The target is the hydrogenase maturation factor HypA from Sodalis.

Target sequence: MHEAALTQGLVNILLKEAARHQVRSITLVRLKVGRMKAVEPQALVFCFGAFTEGTLAEGAELIIEPVPAVATCRGCGGDFEVIKFHFQCPRCQSRDVVLIQGDELYIESFDA

Starting minibinder sequence: GKSFNFGPSQKPQRVELYRIEIVLYLRENGLEELIPFFEELLARVEAEEDLERVRQMFHEIYTLYLKVRIAVAEQ

Structure prediction before any mutation:
Amino acid sequence: MHEAALTQGLVNILLKEAARHQVRSITLVRLKVGRMKAVEPQALVFCFGAFTEGTLAEGAELIIEPVPAVATCRGCGGDFEVIKFHFQCPRCQSRDVVLIQGDELYIESFDA
Amino acid sequence: GKSFNFGPSQKPQRVELYRIEIVLYLRENGLEELIPFFEELLARVEAEEDLERVRQMFHEIYTLYLKVRIAVAEQ
């Protein structure tokens, strides 16, 4: 059910921003979605369609752009791609790592 | 048609979405006592004006959150 709650939050943000620009209808929305957000794209698209019915964004196309997950190792300073939530440096085996991308979930832009 | 961009930082949007994800997870897993801790971290993001610091803070918060998820999964 996380997709439904996240999509509702995204739609609320979209509609608030559209209202600020006095937009009459939205035709396309571009999302950035990080690989660490264990979110199914098909579920986002389905929920987006349902939650935008009767709104300025009804019928809008949703384009999802994935963002690869990359972390920095604080043990050796190297960057590495994170695969399947394996939060361990492949070089020095340290678990003292921090993401530098791949946690994104936001609207990049919309067309009206 | 026109394109409307939300800007590079999009701090209010990101804080709201991080809160939804983190709070839902913590409640569903019986970790409600961690909610005030993460809410405080997100409040620090809202107070921060340096955009590069904001970006770093989001990543640090999410890294911590994922480590919680991993610890729960390993039990």

All structures and outcomes described here are computational predictions, and none comes from an experiment.

## Design 1: Phe4Val + Tyr62Arg

With Phe4Val + Tyr62Arg applied to the starting minibinder, predicted binding is weaker. Phe4, in the binder's first strand, rests against target His21, Val23, Phe110 and Ala112. The smaller valine keeps the backbone hydrogen bond to Phe110 but no longer reaches Val23 or Ala112.

In binder helix 3, Tyr62 lies against target Met36, Lys37 and Asp103, whereas arginine touches Leu99 and Asp103. Binder Tyr18 and His59 also each lose a hydrogen bond to Asp103. Either substitution could be responsible, and the starting sequence remains the current lead.

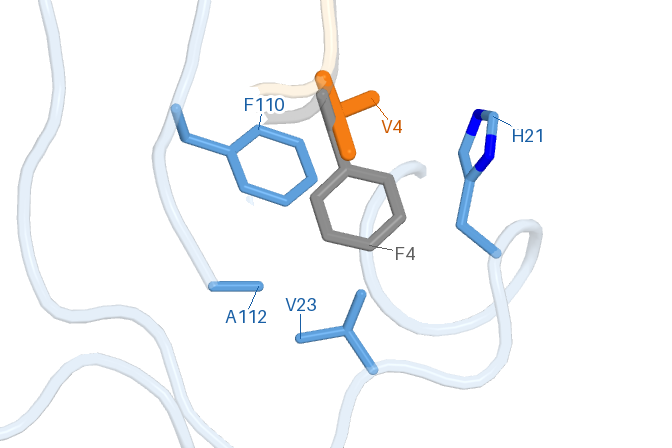
Phe4Val beside target His21, Val23, Phe110 and Ala112, with the old side chain gray, the new one orange and target residues blue. In every panel, a dashed line is a polar contact in that particular model; the text follows the consensus of the predictions, so the two can differ.

## Design 2: Tyr18Met

Tyr18Met, in binder helix 1, outperforms the current lead in silico. Tyrosine forms hydrogen bonds with the backbone and side chain of target Asp103, while methionine has no consistent partner on the target. A salt bridge between binder Glu60 and target Arg74 disappears too. These lost contacts do not explain the gain, but they show that a modelled hydrogen bond is not always worth preserving. Met18 is carried forward.

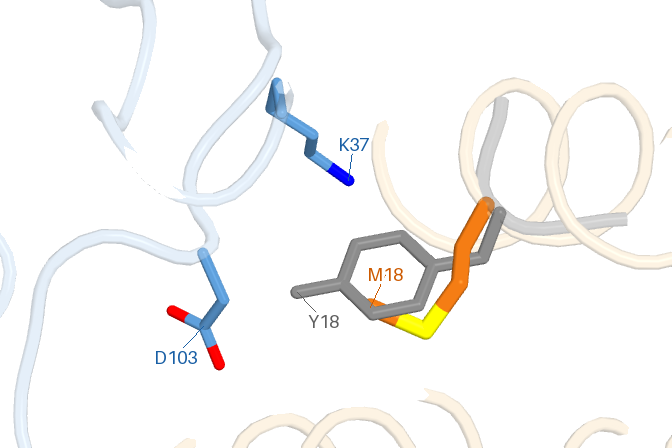
Tyr18Met, shown with target Lys37 and Asp103.

## Design 3: Glu21Lys

Glu21Lys brings a large predicted loss. Glu21, in binder helix 1, forms a salt bridge with target Lys37. The replacement lysine touches target Leu6 and Lys37 and donates a hydrogen bond to the Lys37 backbone. Those contacts probably cannot compensate for turning an attractive charge pair into two neighboring positive charges, and the lead keeps Glu21.

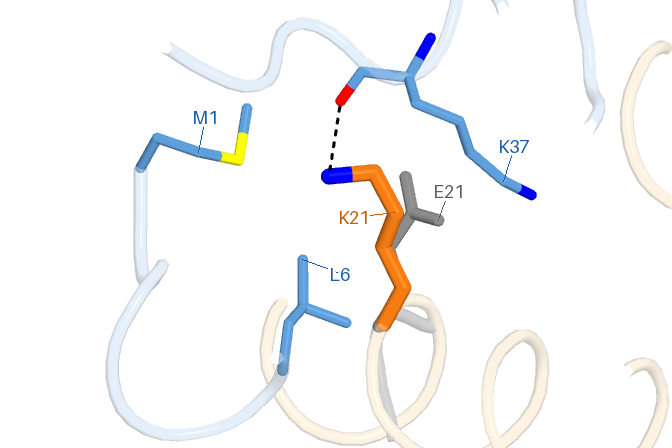
Glu21Lys near target Met1, Leu6 and Lys37.

## Design 4: Lys67Phe

Lys67Phe leaves predicted binding about the same. In binder helix 3, Lys67 leans on target Phe87 and hydrogen-bonds to the backbone of Val97. Phenylalanine preserves only the Phe87 contact, suggesting that the hydrogen bond contributes little or that the ring offsets its loss. The substitution is not adopted.

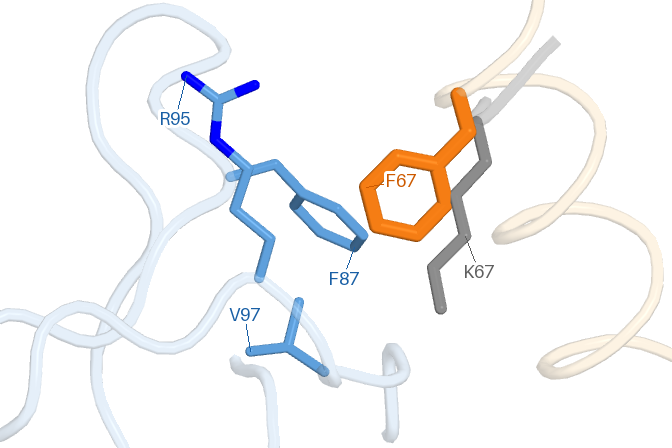
Lys67Phe with target Phe87, Arg95 and Val97.

## Design 5: Tyr62Val

With Tyr62Val, the modelled interface deteriorates sharply. In the current lead, binder Tyr62 contacts target Lys37 and Asp103, but valine reaches only Asp103. Its neighbors in helix 3 are affected as well: His59 loses its hydrogen bond to target Asp103, Leu66 leaves target Met36, and Lys67 leaves target Phe87. The broad aromatic ring appears to help seat this helix in a way that a short, branched side chain cannot. Tyr62 stays.

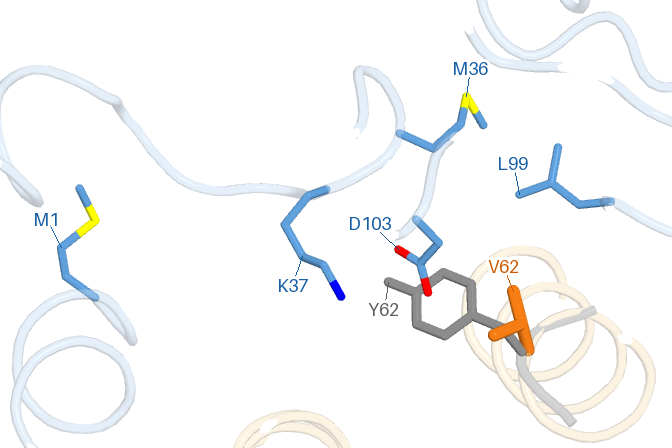
Tyr62Val among target Met36, Lys37, Leu99 and Asp103.

## Design 6: Phe4Met

Phe4Met performs on a par with the current lead in silico. Methionine gives up target Ala112 but still touches His21, Val23 and Phe110, and the backbone hydrogen bond to Phe110 survives. Unlike valine, it is long enough to reach Val23, so this patch may need nonpolar bulk more than an aromatic ring. The lead retains Phe4.

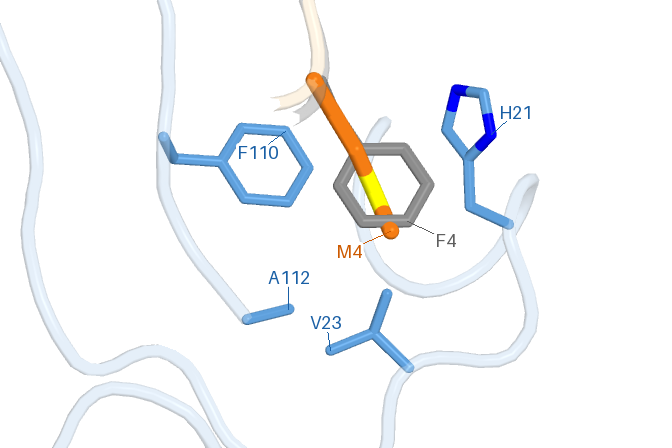
Phe4Met against target His21, Val23, Phe110 and Ala112.

## Design 7: Lys2Arg

The calculation is indifferent to Lys2Arg. This position in the binder's strand pairs with target Ala112 through a backbone hydrogen bond, which both residues make. Exchanging one long, positive side chain for another leaves that main-chain interaction alone, and Lys2 remains.

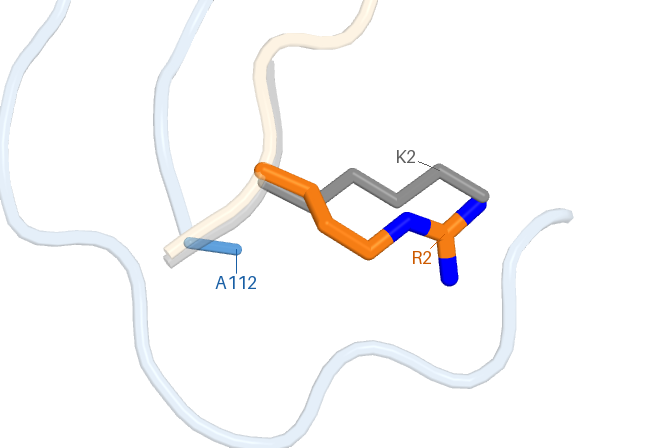
Lys2Arg next to target Ala112.

## Design 8: Asn5Leu + Leu17Trp

Asn5Leu + Leu17Trp underperforms the current lead in silico. Binder loop position 5 only grazes target Glu108 and Ser109 with either side chain. Leu17, in binder helix 1, nestles among target Gly9, Leu10, Ile13 and Leu105. Tryptophan keeps Leu10 and Leu105 and picks up Leu6, but loses Gly9 and Ile13.

The bulky indole may fit this nonpolar surface less well than leucine, although the two substitutions are not tested separately. Neither is kept.

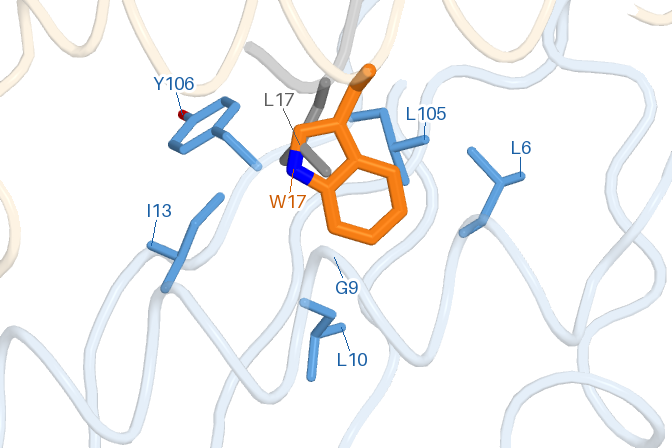
Leu17Trp among target Leu6, Gly9, Leu10, Ile13 and Leu105.

## Design 9: Lys67Arg

Lys67Arg yields neither a predicted gain nor a loss. Arginine keeps the hydrogen bond to the backbone of target Val97 and adds one to the backbone of Arg95, while giving up contact with Phe87. Together with the phenylalanine result, this suggests that binder position 67 accepts either packing or polar contacts. The lead is unchanged.

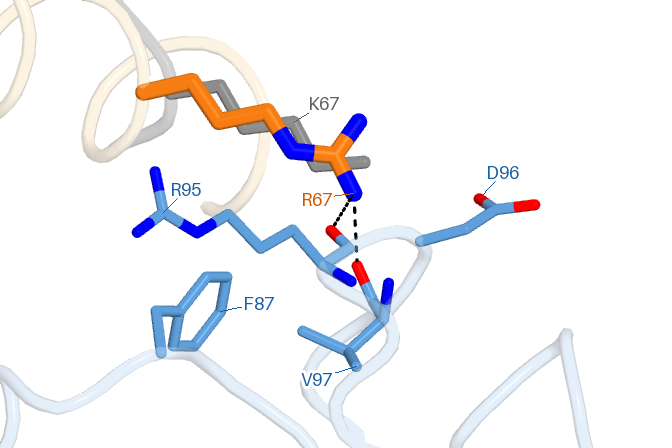
Lys67Arg near target Phe87, Arg95, Asp96 and Val97.

## Design 10: Ser9Arg + Leu66Ile

With Ser9Arg + Leu66Ile, the modelled interface improves. Ser9, in binder helix 1, has no lasting contact with the target. The longer arginine reaches target Glu17 and Arg20 and forms a salt bridge with Glu17, though it also sits near the positive charge of Arg20.

In binder helix 3, Leu66 touches target Met36, Phe87 and Leu99. Isoleucine exchanges Leu99 for Phe85, which binder Arg69 now contacts too. The gain could come from the new charge pair, the altered nonpolar packing or both. Both substitutions join Met18 in the current lead.

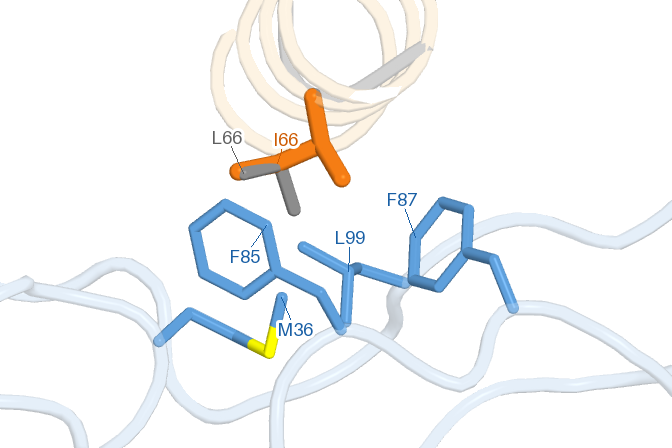
Leu66Ile with target Met36, Phe85, Phe87 and Leu99.

## Design 11: Glu60Val

After Glu60Val, predicted binding is essentially unchanged. Both glutamate and valine merely brush target Val98 from binder helix 3. A nonpolar side chain presumably has little to gain where it meets so little surface, and the lead keeps Glu60.

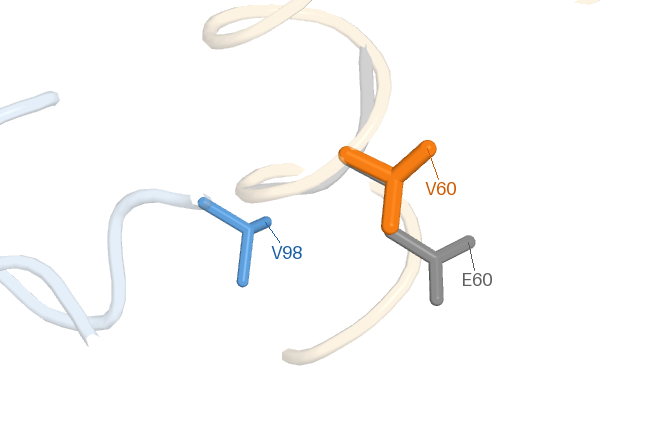
Glu60Val beside target Val98.

## Design 12: Gln13Lys + Glu21Lys

Gln13Lys + Glu21Lys is strongly disfavored by the calculation. In helix 1 of the lead, Gln13 lies against target Ile13, Tyr106 and Ile107 and hydrogen-bonds to the Ile107 backbone, while binder Glu21 pairs with target Lys37. The variant cannot be placed reliably on the target, so its new contacts are unknown. Glu21Lys already causes a large predicted loss alone, leaving the role of Gln13Lys unresolved. Both are discarded.

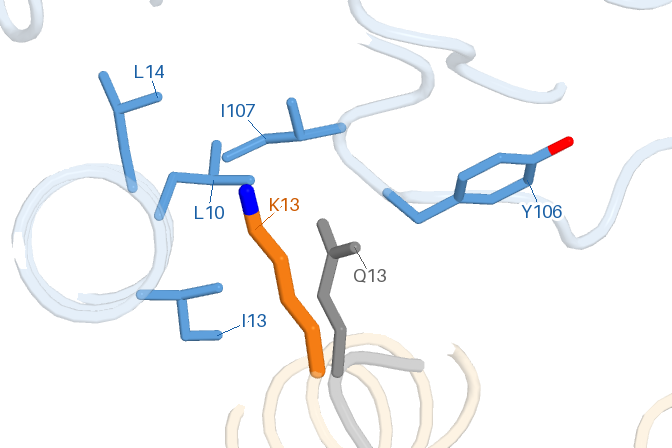
Gln13Lys, with the variant laid onto the earlier design's pose, near target Leu10, Ile13, Tyr106 and Ile107.

## Design 13: Arg9Leu + Tyr62Glu

For Arg9Leu + Tyr62Glu, predicted binding is much weaker. Leucine at binder position 9 loses the contacts with target Glu17 and Arg20, including the salt bridge. Glutamate at binder position 62 forms a salt bridge with target Lys37 but lacks tyrosine's packing against Met36 and Lys37, and it places a negative charge beside Asp103. Among other shifts, binder Ile66 loses target Phe85.

The new salt bridge is evidently not enough to offset the other changes, though the loss cannot be assigned to one substitution. The current lead stands.

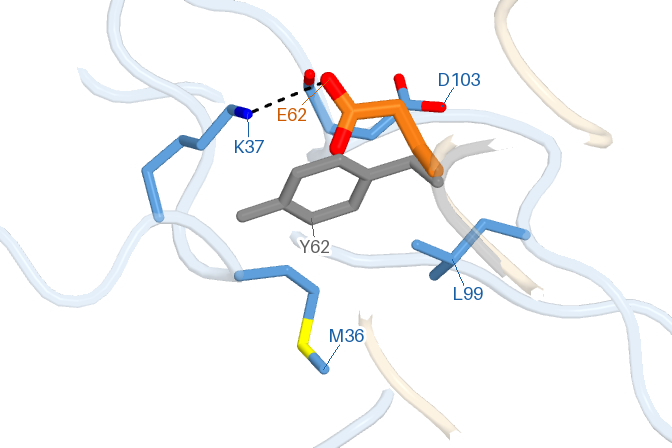
Tyr62Glu among target Met36, Lys37, Leu99 and Asp103.

## Design 14: Phe4Asp

Phe4Asp underperforms by a wide margin in silico. The packing against target His21, Val23, Phe110 and Ala112 is gone, as is the backbone hydrogen bond to Phe110. Aspartate only skims target Glu108, Ser109 and Phe110. A short, charged side chain is costly to bury in a largely nonpolar patch, and losing this anchor seems to loosen the strand pairing as well. Phe4 is retained.

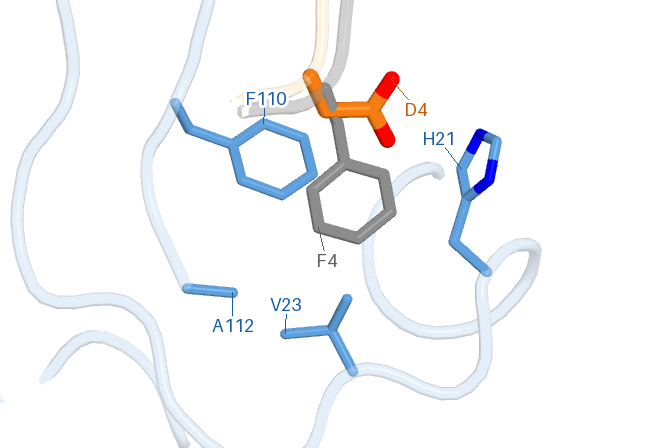
Phe4Asp, shown with target His21, Val23, Phe110 and Ala112.

## Design 15: Leu24Phe

Leu24Phe roughly matches the current lead in silico. Leu24, in binder helix 1, touches target His2, and phenylalanine extends that contact to Met1 and Ala5. Covering more of the target's N-terminus brings no evident benefit here, so the substitution is not carried forward.

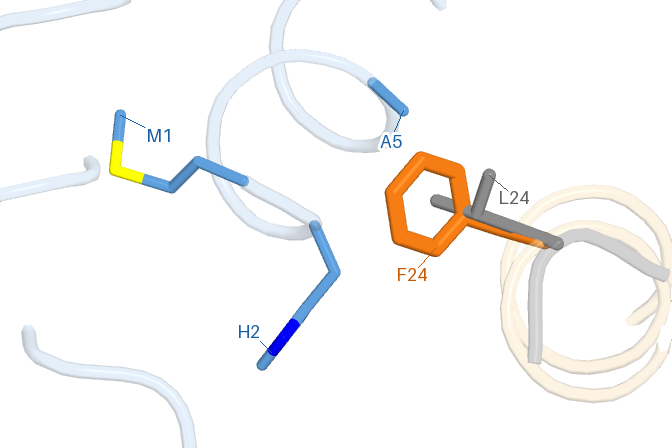
Leu24Phe near target Met1, His2 and Ala5.

## Design 16: Arg9Asp

Arg9Asp results in a predicted loss. Arginine contacts target Glu17 and Arg20, whereas aspartate finds no stable partner, and binder Glu21 also stops packing against target Lys37. This single substitution supports a contribution from Arg9, plausibly because its length and positive charge suit Glu17. It does not show how much of the gain in design 10 is due to arginine, since aspartate is not the original serine. Arg9 stays.

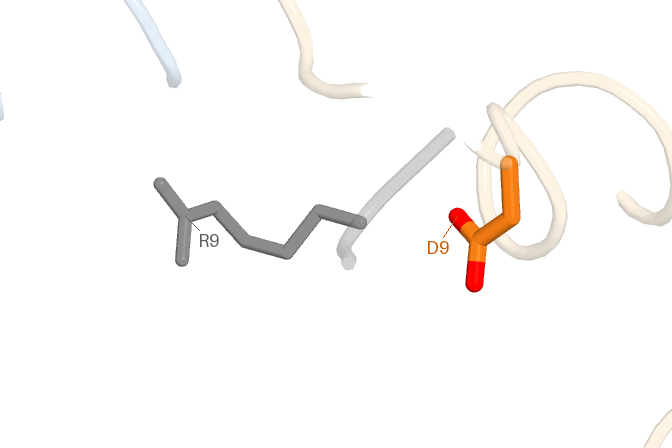
Arg9Asp, with the old binder laid onto the new pose and no target residue close enough to be drawn.

## Design 17: Gln13Arg + Tyr62Gln

Under Gln13Arg + Tyr62Gln, the modelled interface deteriorates markedly. Arginine at binder position 13 still touches target Ile13, but it loses Tyr106, Ile107 and the backbone hydrogen bond, and ends up beside the like charge of target Lys16.

Glutamine at binder position 62 touches target Asp103 and hydrogen-bonds to its backbone, but abandons Met36 and Lys37. Binder Ile66 and Arg69 both lose target Phe85. Each site offers a plausible cause, and neither substitution is adopted.

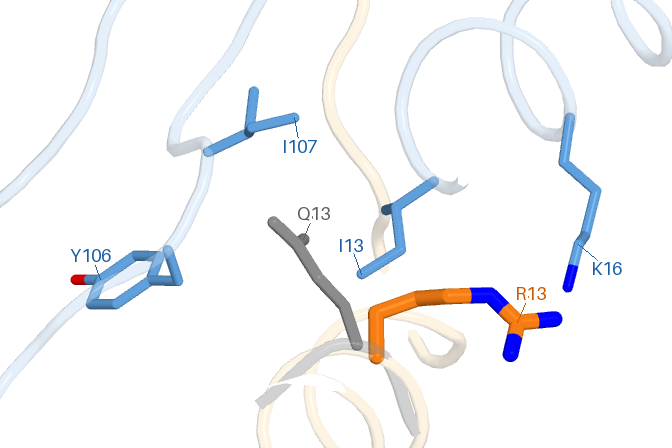
Gln13Arg with target Ile13, Lys16, Tyr106 and Ile107.

## Design 18: Ser3Leu

Ser3Leu makes no appreciable difference to predicted binding. In the binder's strand, serine hydrogen-bonds to target Asp111, while leucine instead rests against Ser109. The exchange of a polar contact for packing appears roughly even, and Ser3 remains.

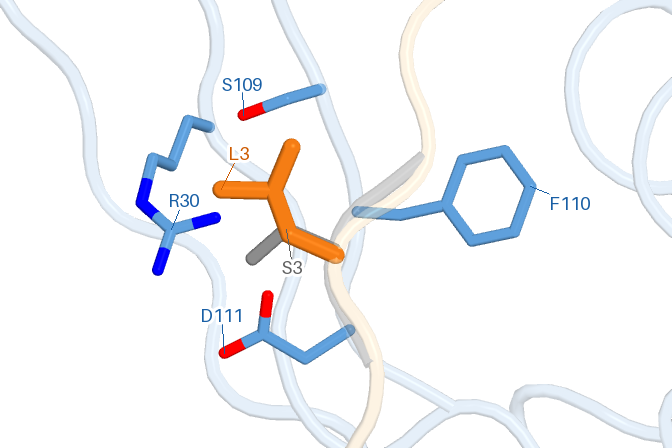
Ser3Leu near target Arg30, Ser109, Phe110 and Asp111.

## The final lead and what the predictions favor

The best design overall is design 10, which carries Ser9Arg + Tyr18Met + Leu66Ile. Its predicted binding is much stronger than that of the starting minibinder, and its interface is modelled with confidence.

Final sequence: GKSFNFGPRQKPQRVELMRIEIVLYLRENGLEELIPFFEELLARVEAEEDLERVRQMFHEIYTLYIKVRIAVAEQ

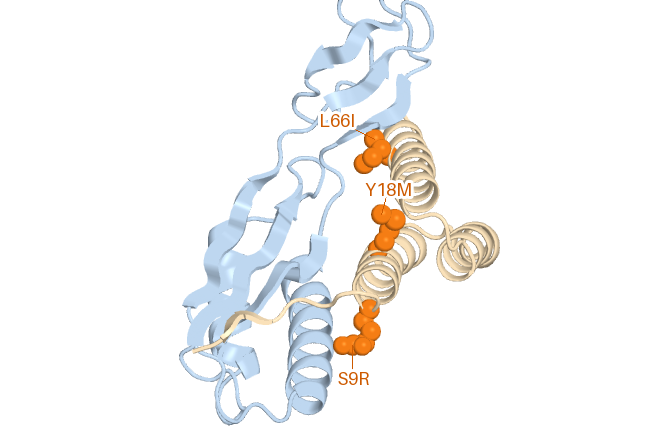
The whole final complex, with the target pale blue, the binder pale orange and the side chains that differ from the start as orange spheres.

The predictions favor a binder strand that pairs with the target backbone at Phe110 and Ala112, anchored by a large nonpolar residue at binder position 4. Phenylalanine or methionine serves there, while aspartate is strongly disfavored.

Along binder helix 1, they favor complementary charges, with Arg9 facing target Glu17 and Glu21 facing target Lys37. Reversing either binder charge weakens predicted binding. Methionine is preferred to tyrosine at position 18, for reasons the contacts do not reveal. Binder Gln13 and Leu17 look worth preserving, although the evidence against a positive residue at 13 or tryptophan at 17 comes only from paired substitutions.

In binder helix 3, the calculation favors the aromatic Tyr62. Every design that replaces it loses its packing against target Lys37 and underperforms, though only valine is tested alone. Nearby, binder His59 and Thr63 hydrogen-bond to the target backbone and Ile66 and Ile70 cover target Phe87, but their individual contributions are untested.

Binder positions 2, 3, 24, 60 and 67 tolerate the substitutions tried without a predicted gain. Overall, the predictions favor keeping the anchors at positions 4 and 62 and matching the target's charges over simply adding contacts.